Edits to a minibinder against a Klebsiella pneumoniae SIS domain-containing protein

The binder covered a mostly helical surface of the Klebsiella pneumoniae SIS domain-containing protein, where aromatic and aliphatic side chains lay among polar groups. It was an 87-residue minibinder that met this surface with its third and fourth helices. All structures and binding effects described here were predicted by computation, and none was measured.

Target sequence: MSIAHQNAHTIIRDILSKQHIERVWFVGCGGSLTGFWPGKYFLDCEAKKLAVGYVTSNEFVHATPNALGKNSVVILASQQGNTAETVEAARIARQKGAATIGLVYTPGTPLCEHSDYTIEYCWARYPETVDPTQQKAAYSLWLALEVLAQTEGYAV

Starting binder sequence: SAAAEFLRNLSDEELEEFERILEDSVGGEDFSNAKGIFYEFRKDNPELLLRFLRRFFEHAEEQGLFRSDDAVEALEEAIEELERELQ

Each step edited the parent sequence, meaning the best binder up to that point. Residues belong to the binder unless marked as the target's.

1. The edit p.Ile37Phe replaced a helix 3 residue that lay against target Pro38, Ala137 and Leu141. It was predicted to weaken binding. No reliable bound arrangement emerged, perhaps because the ring was too bulky for the space among these residues.

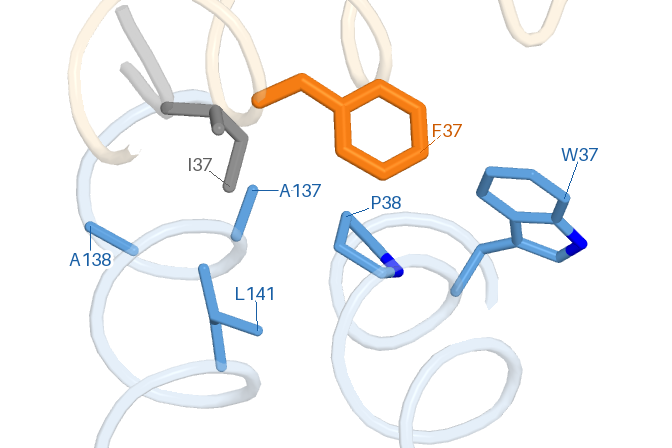
The p.Ile37Phe site, with the old side chain in gray, the new one in orange, and target residues including Pro38, Ala137 and Leu141 in blue. Only one of the repeated predictions is pictured each time, with dashes for its possible hydrogen bonds; the description keeps to bonds found in a majority of the models.

2. In p.Lys35Met/p.Glu40Ile/p.Phe56Tyr, Lys35 had touched target Gln134, Glu40 had hydrogen-bonded to target Ser2 and Trp142, and Phe56 had touched target Trp37. The variant scored below the parent sequence and could not be placed with confidence. Isoleucine cannot make the glutamate's hydrogen bonds, though any of the three edits may have been responsible.

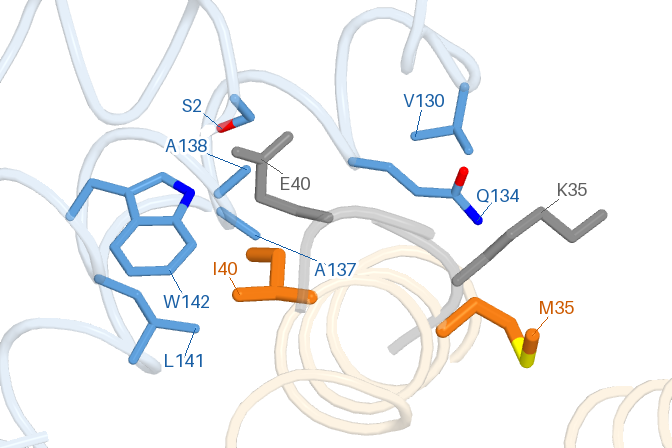
The edits p.Lys35Met/p.Glu40Ile near target Ser2, Gln134 and Trp142.

3. The edit p.Gly36Ser added a side chain where helix 3 just grazed target Gln134 and Ala138. It was predicted to destabilize the complex. The binding geometry was uncertain, and the helix may have passed too close to the target to admit even serine.

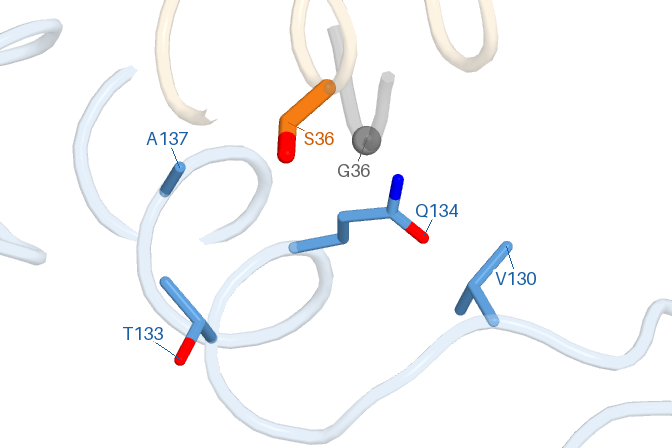
The p.Gly36Ser site beside target Thr133, Gln134 and Ala137.

4. With p.Lys35Phe/p.Gly36Lys/p.Ile37Leu, three consecutive residues changed: the first two had lain by target Gln134, the third against target Pro38, Ala137 and Leu141. This design scored below the parent sequence. No dependable model of the complex resulted, and crowding along helix 3 was a plausible cause.

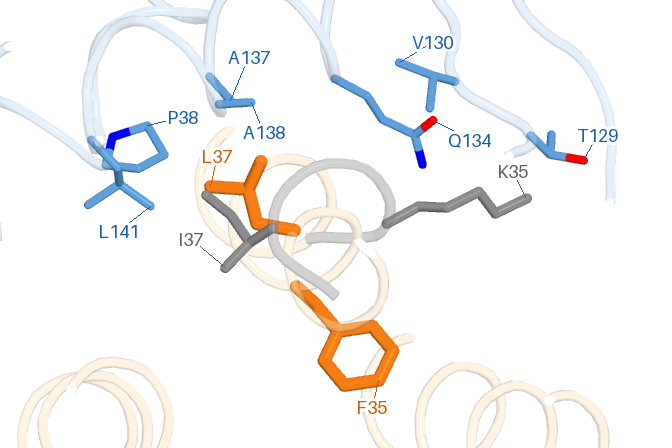
The edits p.Lys35Phe/p.Ile37Leu near target Pro38, Gln134 and Leu141.

5. The edit p.Glu40Phe removed a helix 3 glutamate that touched target Ala138 and hydrogen-bonded to target Ser2 and Trp142. Binding was predicted to weaken, and the binder's placement was unresolved. As in step 2, a nonpolar side chain probably could not stand in for a hydrogen-bond acceptor.

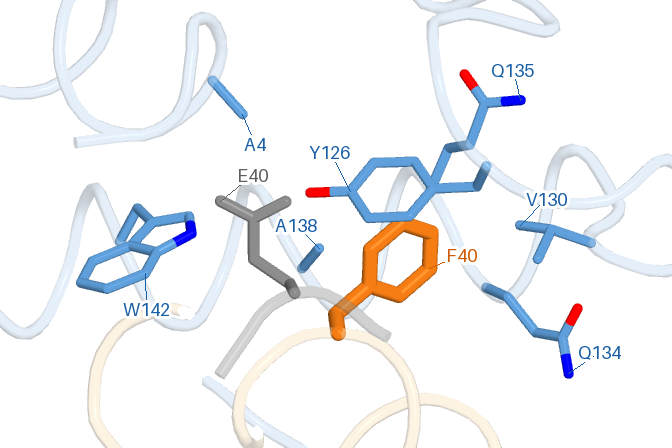
The p.Glu40Phe site with target Ala138 and Trp142.

6. On helix 4, p.Phe52His altered a ring that rested on target Pro38. The variant scored below the parent sequence. It had no trustworthy bound model, but the smaller, more polar imidazole presumably suited this hydrophobic patch less well.

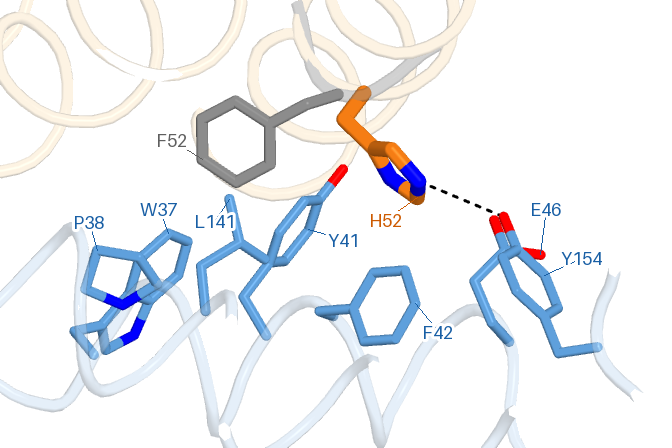
The p.Phe52His site among target Trp37, Pro38 and Phe42.

7. The edit p.Arg55His replaced a helix 4 arginine that lay against target Tyr41 and Cys45 and formed a salt bridge with target Glu46. It was predicted to strengthen binding and was carried forward. His55 kept a backbone hydrogen bond to target Tyr41, touched target Cys45, and both touched and hydrogen-bonded to target Glu46. A compact polar ring may have fitted better than a long, flexible cation. Elsewhere, Val26 and Phe31 reached target Trp37, while two hydrogen bonds to target Thr34 disappeared.

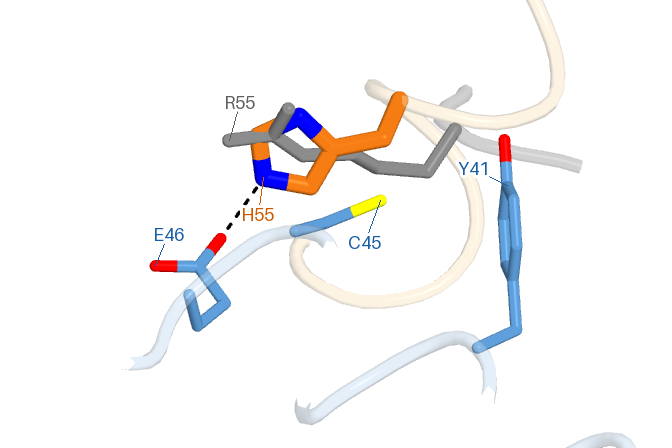
The p.Arg55His site with target Tyr41, Cys45 and Glu46.

8. Before p.Val26Ala/p.Ile37Val/p.Arg51Met, loop residue Val26 touched target Trp37, Ile37 touched target Pro38 and Ala137, and Arg51 hydrogen-bonded to the backbone of target Ala155. The combination scored below the parent sequence. Ala26 lost its contact, Val37 added target Leu141, and Met51 lay against target Phe42 and Glu46. Shorter side chains and the missing arginine bond may have outweighed the new packing.

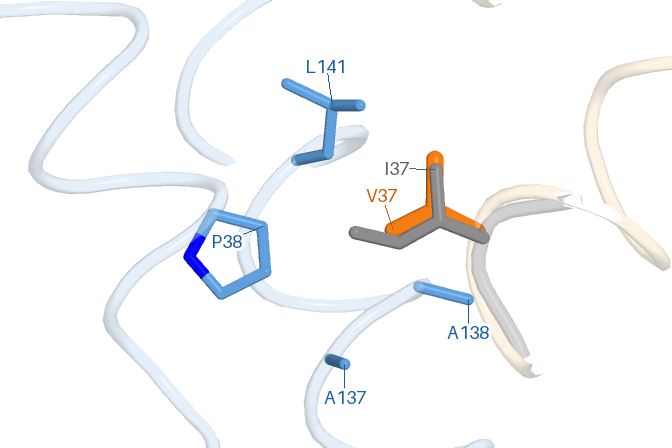
The p.Ile37Val site with target Pro38, Ala137 and Leu141.

9. The edit p.Tyr39Trp enlarged a helix 3 ring that touched target Tyr126 and Val130. It was predicted to destabilize the complex. Trp39 kept target Val130 but traded target Tyr126 for Pro127, while Val26 and Phe31 left target Trp37. The larger ring may have shifted the binder unfavorably.

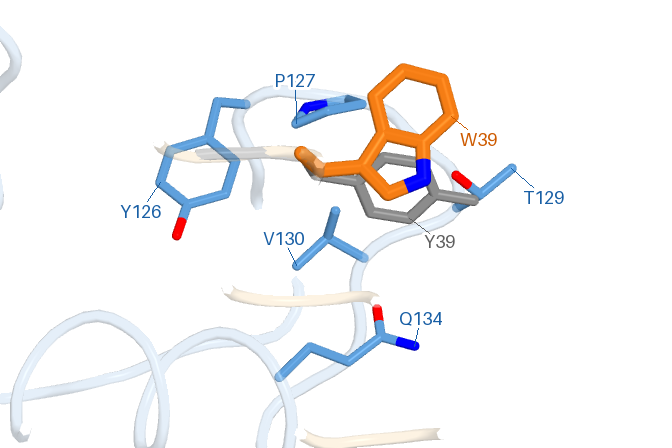
The p.Tyr39Trp site near target Tyr126, Pro127 and Val130.

10. In the loop after helix 3, p.Asp44Glu lengthened a residue that had no lasting target contact. The result scored below the parent sequence. Glu44 hydrogen-bonded to target Ser2 and His5 and touched target Met1 and Trp142. These gains did not explain the outcome, although contacts with target Trp37 and Thr133 were lost elsewhere.

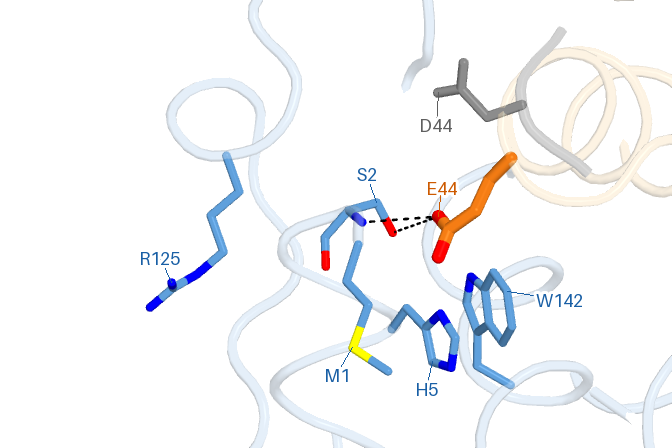
The p.Asp44Glu site near target Met1, Ser2, His5 and Trp142.

11. In p.Asp30Lys/p.Asn33Gln/p.Leu48Ile, Asp30 had brushed target Thr34, Asn33 had hydrogen-bonded to target Thr133 and the backbone of target Gln134, and Leu48 had touched target Trp142, Leu145 and Val156. The set was predicted to stabilize the complex and entered the parent sequence. Lys30 lay against target Trp37, Gln33 bonded to the backbone of target Thr34 and touched target Pro38 and Ala137, and Ile48 kept only target Leu145. Lysine packs well on aromatic rings and glutamine reaches farther than asparagine, so either may have helped, but neither was tested alone.

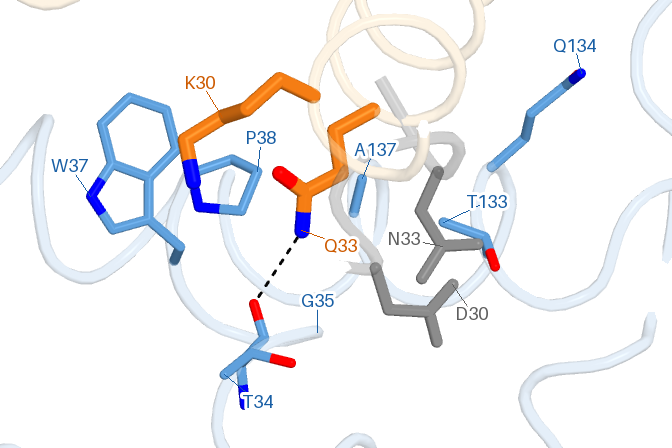
The edits p.Asp30Lys/p.Asn33Gln near target Thr34, Trp37 and Pro38.

12. The edits p.Phe41Tyr/p.Ile48Val/p.Phe52Met changed three hydrophobic residues. Phe41 had touched target Leu141, Trp142 and Leu145, Ile48 target Leu145, and Phe52 target Trp37, Pro38, Phe42 and Leu141. The variant scored far below the parent sequence, with no convincing bound arrangement. Burying a hydroxyl while shrinking two neighbors probably disrupted the nonpolar center of the interface.

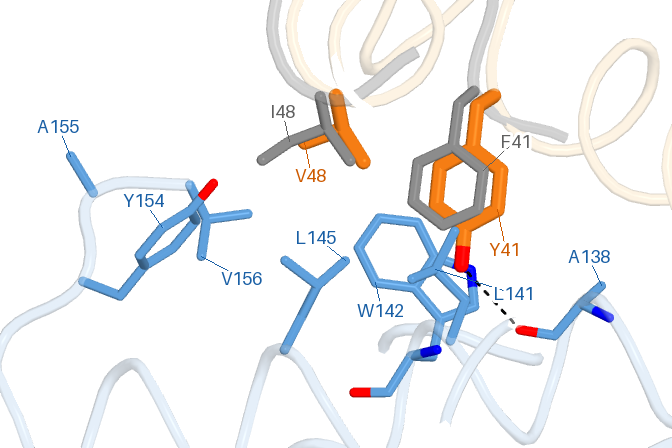
The edits p.Phe41Tyr/p.Ile48Val near target Leu141, Trp142 and Leu145.

13. Of the residues changed by p.Glu16Leu/p.Ser32Arg/p.Asp44Glu, only Ser32 had a steady partner, target Thr133. The design scored above the parent sequence, and all three edits were kept. Arg32 still touched target Thr133, while Leu16, on helix 2, and Glu44 made no persistent target contact. The contacts did not explain the gain, and p.Asp44Glu alone had scored below its parent in step 10.

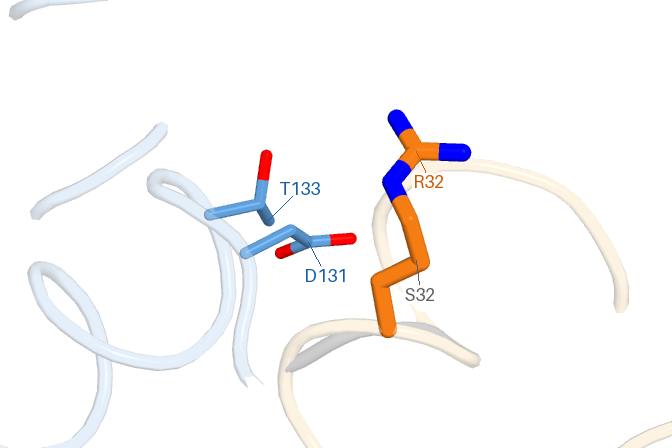
The p.Ser32Arg site with target Asp131 and Thr133.

14. The edits p.Ala4Glu/p.Ser11Thr/p.His59Leu changed two residues outside the interface and a helix 4 histidine that rested on target Trp37 and Tyr41. They were predicted to weaken binding greatly. Leu59 kept both partners, so the contacts left the drop unexplained. Loss of the ring or an effect on the binder's own fold may have contributed.

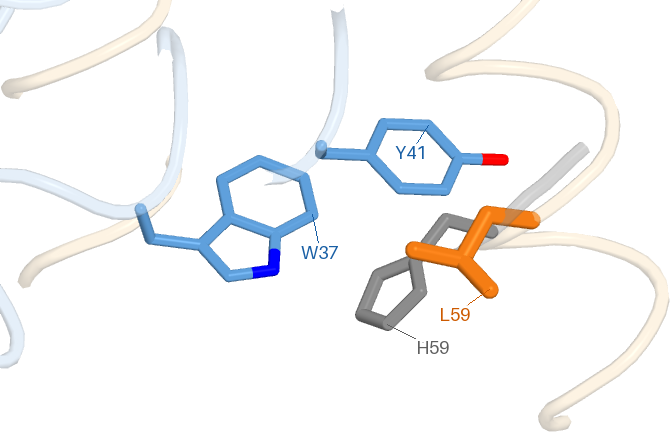
The p.His59Leu site beside target Trp37 and Tyr41.

15. Before p.Lys35Gln/p.Tyr39Trp/p.Asn45Asp, Lys35 touched target Gln134, Tyr39 had no regular partner, and loop residue Asn45 touched target Trp142. The variant scored below the parent sequence. Gln35 hydrogen-bonded to target Gln134, Trp39 found no partner, and Asp45 only skimmed target Trp142 and Val156. A charge beside these nonpolar residues may have been costly, as may the tryptophan already tried in step 9.

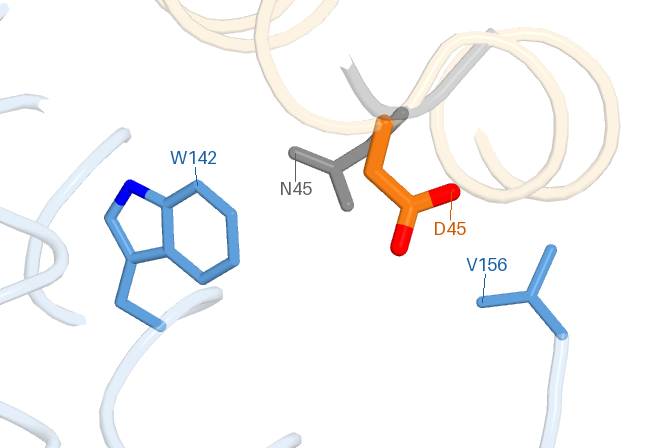
The p.Asn45Asp site near target Trp142 and Val156.

16. Made alone, p.Ile37Val removed one carbon from the side chain facing target Pro38, Ala137 and Leu141. It was predicted to destabilize the complex. Val37 retained all three partners but probably filled the space less completely, and Asn45 lost its contact with target Trp142.

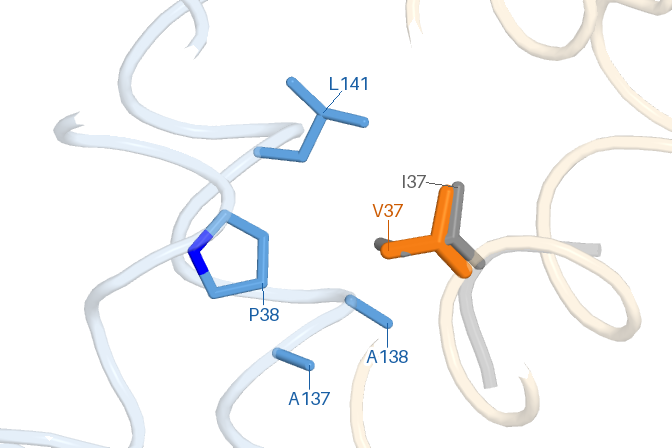
The p.Ile37Val site among target Pro38, Ala137, Ala138 and Leu141.

17. In p.Arg32His/p.Gln33Tyr/p.His59Met, Arg32 had touched target Thr133, Gln33 had bonded to the backbone of target Thr34, and His59 had touched target Trp37 and Tyr41. Binding was predicted to weaken. His32 hydrogen-bonded to target Asp131 and Gln134, Tyr33 bonded to target Thr34 and Gly35, and Met59 kept both aromatic partners. The added bonds did not account for the result; as in step 14, losing the ring at position 59 may have mattered.

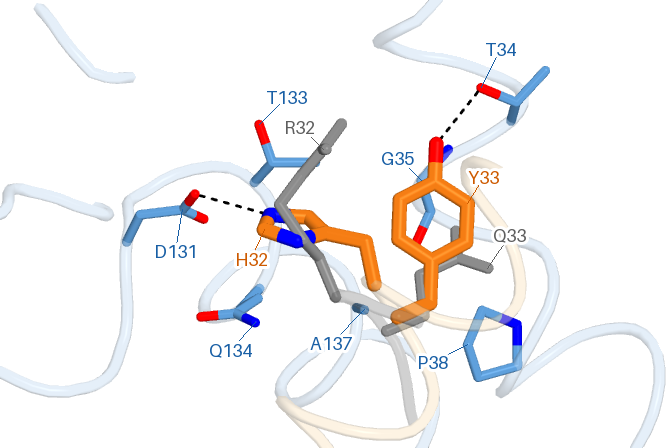
The edits p.Arg32His/p.Gln33Tyr near target Thr34, Gly35, Asp131 and Thr133.

18. With p.Gly36Ala/p.Ile37Lys/p.Ile48Leu, the residues replaced had grazed target Gln134, lain against target Pro38, Ala137 and Leu141, and touched target Leu145, respectively. The design scored far below the parent sequence and could not be reliably positioned. A lysine charge in a hydrophobic site was the likeliest cause, possibly compounded by crowding at position 36.

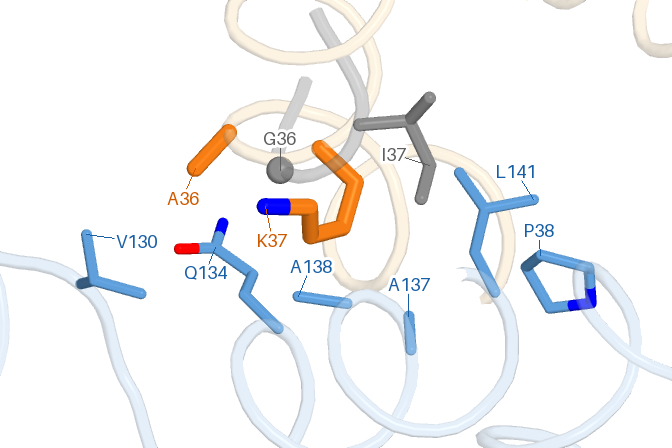
The edits p.Gly36Ala/p.Ile37Lys near target Pro38, Gln134, Ala137 and Leu141.

The best design came from step 13 and carried p.Glu16Leu/p.Asp30Lys/p.Ser32Arg/p.Asn33Gln/p.Asp44Glu/p.Leu48Ile/p.Arg55His. It scored far above the starting binder, and its interface was predicted with confidence.

Final binder sequence: SAAAEFLRNLSDEELLEFERILEDSVGGEKFRQAKGIFYEFRKENPEILLRFLRHFFEHAEEQGLFRSDDAVEALEEAIEELERELQ

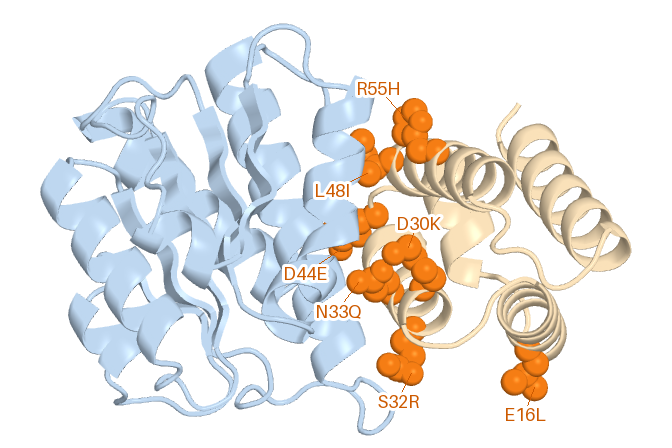
The whole final complex, with the target in pale blue, the binder in pale orange, and side chains that differ from the start as orange spheres.

The predictions favored a hydrophobic center, with Ile37, Phe41, Ile48 and Phe52 covering target Pro38, Phe42, Leu141, Trp142 and Leu145. Single edits supported isoleucine over valine or phenylalanine at 37, glycine over serine at 36, and phenylalanine over histidine at 52. Around this center they favored hydrogen-bonding side chains: Glu40 for target Ser2 and Trp142, and His55 for target Glu46. Support for Gln33 by target Thr34, and for Lys30 and His59 on target Trp37, came only from combined edits. The predictions argued against bulk at 36 and 37, polar or charged groups in the center, nonpolar residues at 40, and tryptophan at 39. Extra contacts at the rim, such as those from Glu44 to the target's N terminus, were no assurance of stronger predicted binding.